# Varying a nanobody against an EthD domain-containing protein

The target, an EthD domain-containing protein: MAAKNILKVEAFHYKLDSVSDEAFEKYVHQVLTPKWVALVKRHNVLRYTSTITPSTFSKEFGPVLEQTRPGWQMNEAHLTITYYVRNIDEMKAIVADPEYESRGRDTEVGWIDTSKGQVKIGWETTYLEDGKVINTVVDE

The starting nanobody, numbered sequentially along its chain: EVQLVESGGGLVQPGRSLTLSCAASGFTISRYELGWYRQAPGKQRELVAAILAIFLIYADSVKGRFTISRDNAKNSIYLQMNSLRPEDTALYYCAAFGSSADDNYWGQGTQVTVSS

In silico complex, binder last:
């Protein structure tokens, strides 16, 4: 049987310059996530995660990347919200939810630069999980 | 009937101080995430200071000069602004965010203008 794919949706967000990395992390955990997760759960999202990227990682890894892959760039987003869903219509339902503004965008005011952002969508297949190779073959 | 009403804005010279007040009615602030935000013309509204649970948060540009506080008995939030600079000129808003969908509250704002 073919490997089962899952649709991965990533929304990339940028904090305002006025917000420190420490303050932003507290905002994500204390304000954004508690409000947003109830809406996400209501729409039967398979998995919902946040990746917080402090500004220091570009400083730590940027030189390594330039040496190994000249001209490549670090993605500078400070927060990546990742949804695992079955199809695009599930994401459309989230955006159409009557509480989308009050649980989502209203919480971003003063913290997130709403003039910036990217969305990336793709099919994800897992090949290694907990040390186990799956959905492919190992060439020993 | 829920309201946040800011007061204390005005025109002041650089280096002076102002205290902003925000009176809440129709709800009790003690269980809310509280903050002061500001918006200058042509810019996005930005954080100035916040009380998030037990943490006091300040924008880097105001750290050491501004102090956020609350008085639960008066159901009020305050912003003490010292050593004011022209770049602090903005419309200042208080806000309170609760845990439910329909308890995000904003005031109408009070203007602070710092100029010689």

Nothing here was measured: all structures and effects on binding are computed predictions.

## 1. F97→H/G98→Q

There was reason to expect that F97→H/G98→Q made binding much weaker. In the starting binder's CDR3 loop, F97 grazed target V31 and D106, while the G98 backbone hydrogen-bonded to target K35. The mutant could not be placed reliably on the target, so its contacts offered no explanation. The starting design was kept.

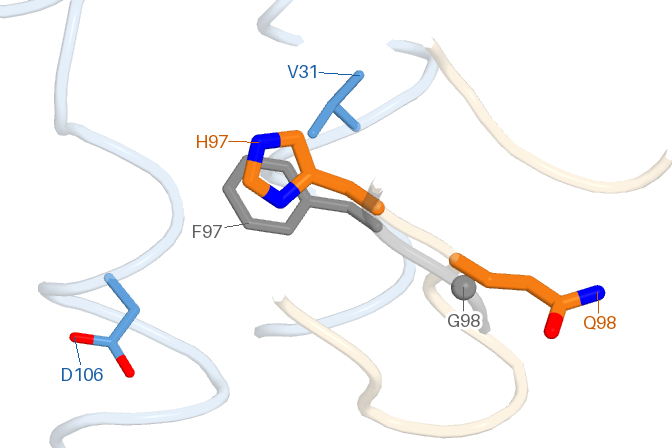
F97→H/G98→Q near target V31 and D106, with old side chains gray, new ones orange and target residues blue. Only one of the repeated predictions is pictured each time, with dashes for its possible hydrogen bonds; the description keeps to bonds found in a majority of the models.

## 2. F55→D

This candidate carried F55→D, and the predicted outcome was an improvement. The CDR2 phenylalanine had simply rested against target K26. Aspartate kept that contact while adding a salt bridge to K26 and a hydrogen bond to target Q30, which binder I54 now also reached. These polar interactions probably outweighed some packing lost elsewhere. The mutation was carried forward.

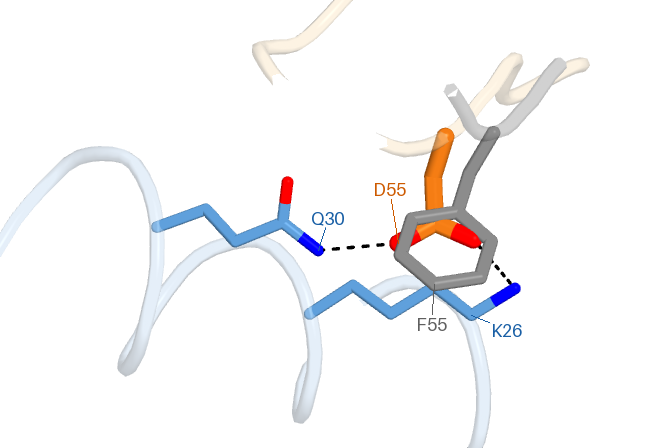
F55→D beside target K26 and Q30.

## 3. I54→E/S100→G

When I54→E/S100→G was modeled, the complex was stabilized. Binder position 54 let go of target Q30, while glycine preserved serine's backbone hydrogen bond to target K35. Binder F97 also settled against target T107, perhaps reflecting an adjustment of CDR3. Neither mutation could be credited alone, and both joined the best design so far.

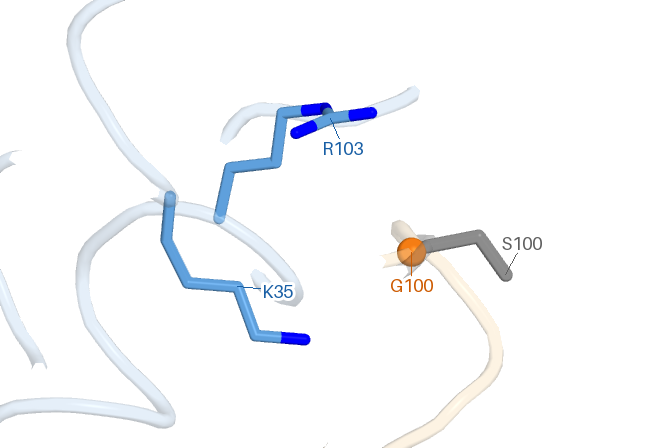
S100→G with target K35 and R103.

## 4. D55→I/A59→V

For D55→I/A59→V, the computed result was a loss of binding relative to the best design so far. Isoleucine still lay against target K26, but its hydrocarbon side chain could form neither the salt bridge nor the hydrogen bond to target Q30. That seemed the likelier cost, since valine met target S18 as alanine had. The pair was dropped.

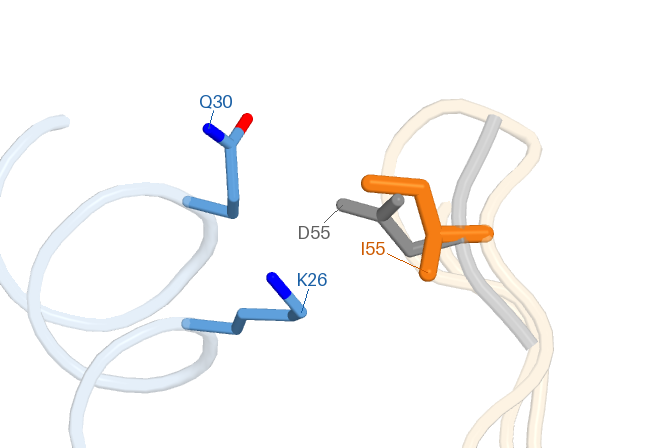
D55→I beside target K26 and Q30.

## 5. A53→N/A101→K

With A53→N/A101→K, predicted binding weakened. Binder position 53 only brushed target Q30 either way. In CDR3, however, A101 had nestled against target E99 and R103, its backbone hydrogen-bonded to S102. Lysine merely skimmed R103, plausibly because a long, positive side chain fits poorly beside arginine. Neither mutation was kept.

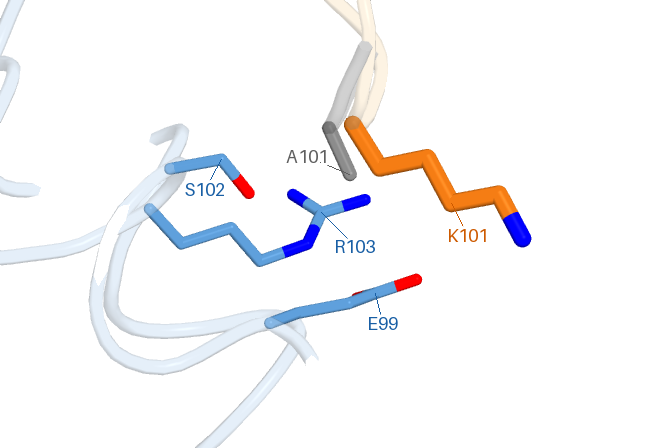
A101→K with target E99, S102 and R103.

## 6. L52→T/D55→G

The modeled outcome of L52→T/D55→G was a greatly destabilized complex. Binder L52 had pressed against target K26, V31 and W111, while D55 bonded to target K26 and Q30. No trustworthy arrangement emerged for this candidate, which was discarded. Removing nonpolar bulk and a charge together may have left CDR2 with too little grip.

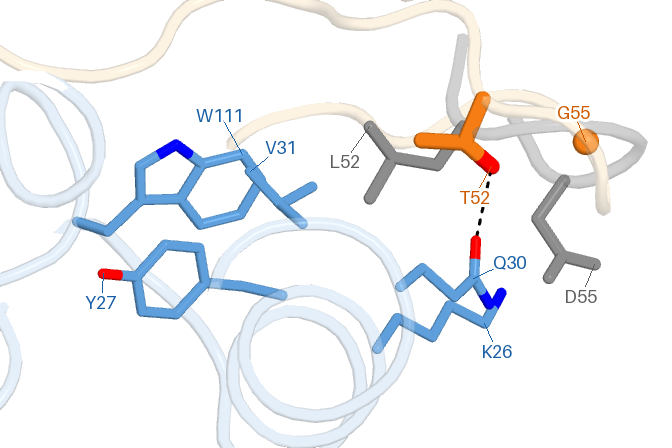
L52→T/D55→G among target K26, Y27, Q30, V31 and W111.

## 7. I57→P

I57→P was expected to make binding weaker. The CDR2 isoleucine had spanned target A23, K26 and W111, whereas proline reached only A23 and W111. Binder F97 also left target T107. Proline's shorter reach or constrained backbone may have been responsible, and new contacts with target Q30 did not compensate. Isoleucine stayed.

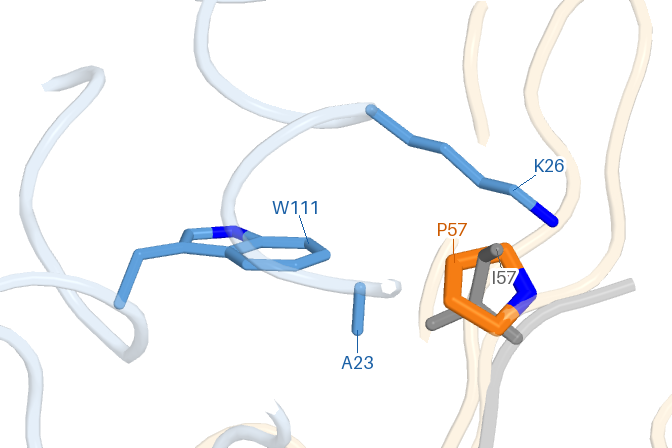
I57→P with target A23, K26 and W111.

## 8. I57→N/G100→D

The binder received I57→N/G100→D, and predicted binding declined steeply. Asparagine held on to target A23 but lost K26 and W111, suggesting that a polar amide suited this greasy patch poorly. Binder D55 also lost its bond to target Q30. Aspartate at 100 retained the backbone bond to target K35, although replacing glycine may have had its own cost. Both mutations were rejected.

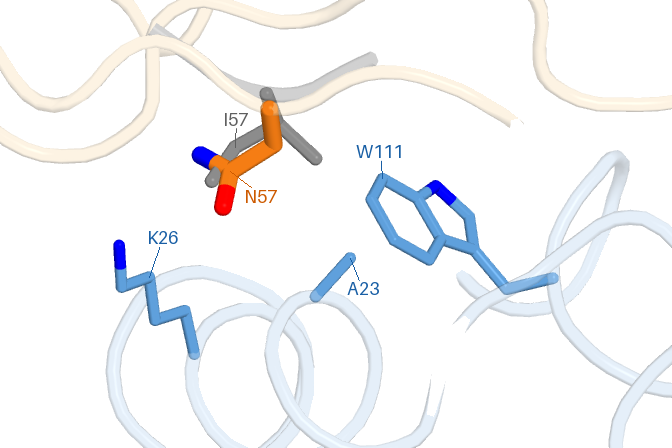
I57→N near target A23, K26 and W111.

## 9. S99→T/G100→T

When S99→T/G100→T was modeled, the complex became less stable. The contacts did not explain why: binder position 99 still grazed target K35 and R103, and position 100 kept its backbone bond to K35. Adjacent branched side chains might have strained CDR3. The best design so far was unchanged.

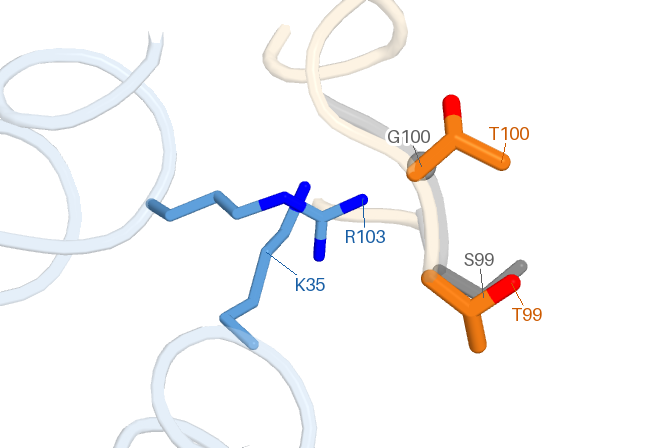
S99→T/G100→T beside target K35 and R103.

## 10. A50→M

For A50→M, computed binding fell below that of the best design so far. Both residues leaned on target W111 from CDR2. With methionine, though, binder L52 gained contact with target Q30, binder D55 lost its bond to Q30, and binder F97 left target T107. The extra bulk may have nudged the interface out of position, and alanine remained.

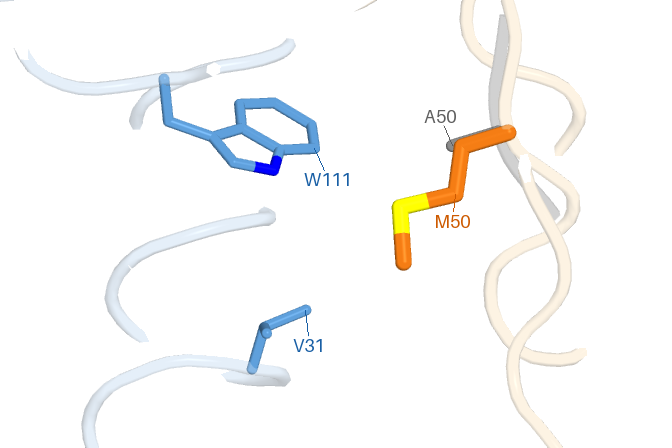
A50→M with target V31 and W111.

## 11. A53→D/N104→D

With A53→D/N104→D, predicted binding weakened sharply. In CDR3, N104 had hydrogen-bonded to target K35 and the backbone of S102. Aspartate made a salt bridge to K35 but lost the S102 bond, possibly because it lacks asparagine's hydrogen-bond donor. Binder position 53 slipped away from target Q30, and packing on target K26 and T107 also suffered. The pair was set aside.

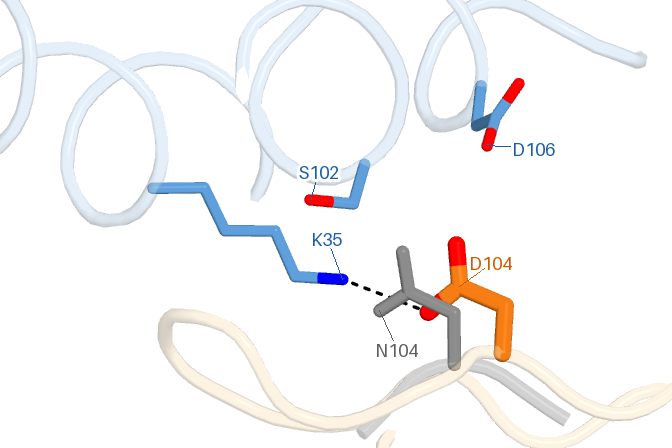
N104→D with target K35, S102 and D106.

## 12. I57→D/F97→T

The computed outcome of I57→D/F97→T was a far less stable complex. Aspartate kept contact with target A23 but traded packing on K26 and W111 for a salt bridge to K26. Threonine gave up phenylalanine's seat on target D106 and T107, only brushing V31 and K35. The new charge pair apparently could not repay the lost packing, and neither mutation advanced.

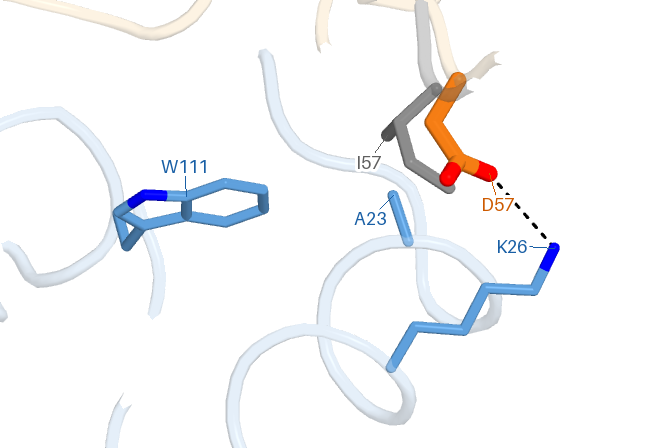
I57→D beside target A23, K26 and W111.

## 13. L52→V/S99→D

There was reason to expect weaker binding from L52→V/S99→D. The shorter valine touched target Q30 and V31 but no longer reached K26 or W111, and binder D55 lost its bond to Q30. Binder position 99 stayed at the fringe of target K35 and R103. The contacts pointed toward valine as the cause without proving it. This candidate was dropped.

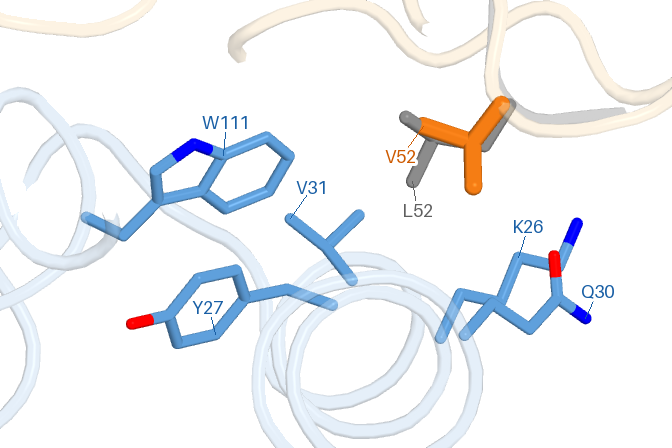
L52→V among target K26, Y27, Q30, V31 and W111.

## 14. Y32→F/S99→D

This candidate carried Y32→F/S99→D, and the predicted outcome was improved binding. Neither aromatic residue at CDR1 position 32 made lasting contact with the target, and aspartate, like serine, only skimmed target K35 and R103. The contacts thus left the gain unexplained, though attraction to those positive residues was plausible. Both mutations entered the best design so far.

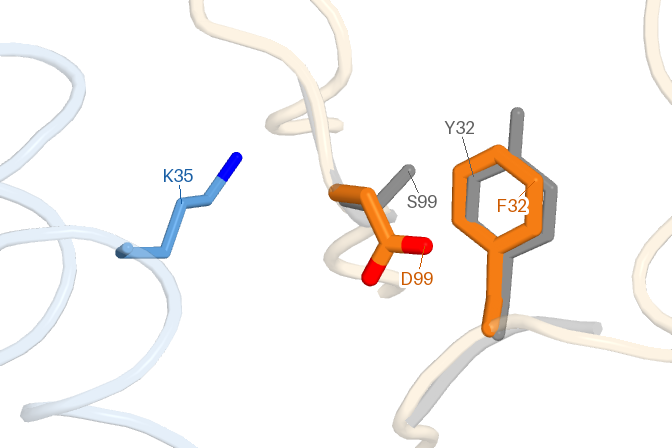
Y32→F/S99→D shown with target K35.

## 15. E33→Y/D55→A

When E33→Y/D55→A was modeled, the complex's stability was essentially unaffected. Alanine still touched target K26 but surrendered the salt bridge and the bond to target Q30. In CDR1, where glutamate had hardly reached target Q30 and V31, tyrosine lay against both and hydrogen-bonded to the Q30 backbone. Gains and losses may have canceled out. The pair was not adopted.

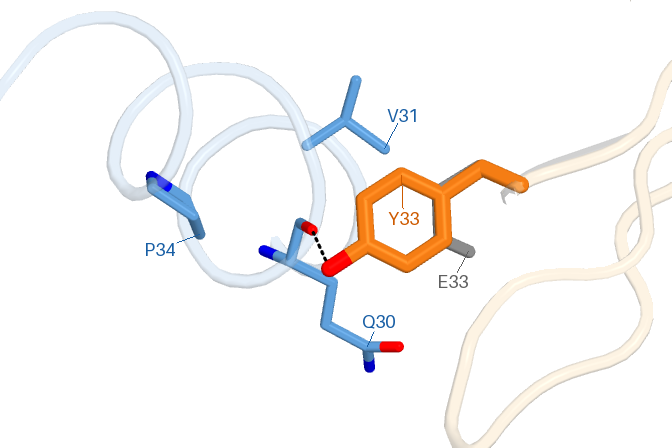
E33→Y with target Q30, V31 and P34.

## 16. L52→V/I57→D

For L52→V/I57→D, the predicted result was a large loss of binding relative to the best design so far. Binder L52 and I57 had together covered target A23, K26, V31 and W111. The mutant had no dependable placement, so its contacts could not be read, but both mutations had also appeared in earlier losing candidates. Neither was kept.

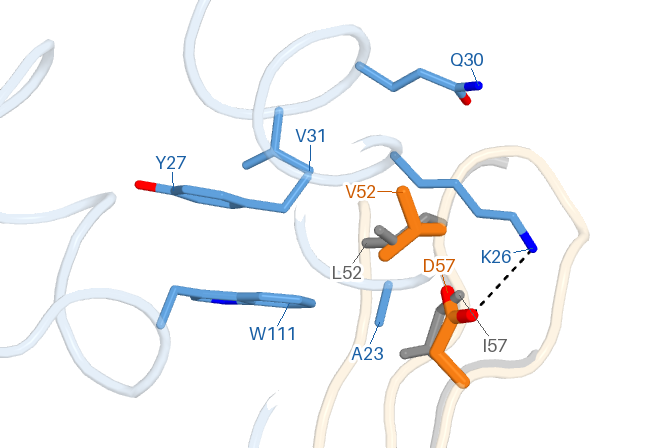
L52→V/I57→D among target A23, K26, Y27, Q30, V31 and W111.

## What the predictions favor

The best design overall was candidate 14, carrying Y32→F/I54→E/F55→D/S99→D/S100→G. It was predicted to bind far better than the start, with moderate confidence in the modeled interface.

Its sequence: EVQLVESGGGLVQPGRSLTLSCAASGFTISRFELGWYRQAPGKQRELVAAILAEDLIYADSVKGRFTISRDNAKNSIYLQMNSLRPEDTALYYCAAFGDGADDNYWGQGTQVTVSS

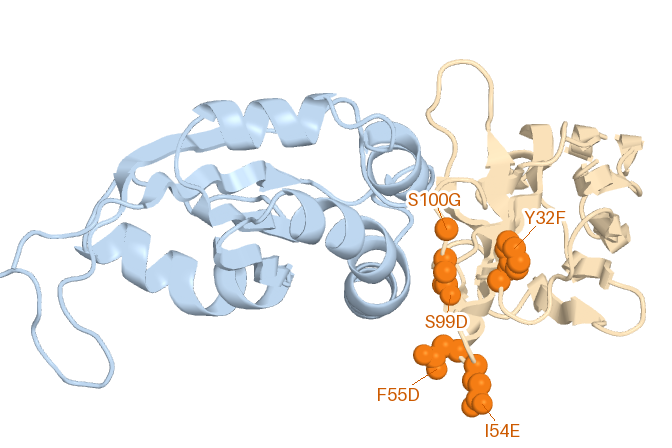
The final complex, with the target pale blue, the binder pale orange and side chains that differ from the start as orange spheres.

In this model, binder framework residues Y37, Q44, R45, L47 and W106 held the target loop from V109 to T114, though none was varied. In CDR2, the predictions favored hydrophobic L52 and I57 around target W111, a small alanine at 50, and aspartate at 55 facing target K26 and Q30. Losing that aspartate was tolerated only alongside tyrosine at binder position 33.

In CDR3, they favored aromatic F97 near target D106, glycines at 98 and 100 with backbones bonded to target K35, a compact A101, and the N104 amide linking target K35 and S102. Most of these preferences rested on paired mutations.

The predictions argued against shortening binder L52, putting proline or polar residues at 57, and adding bulk at 50, 100 or 101. They also disfavored salt bridges gained at the expense of packing on target W111 or the hydrogen bond to target S102.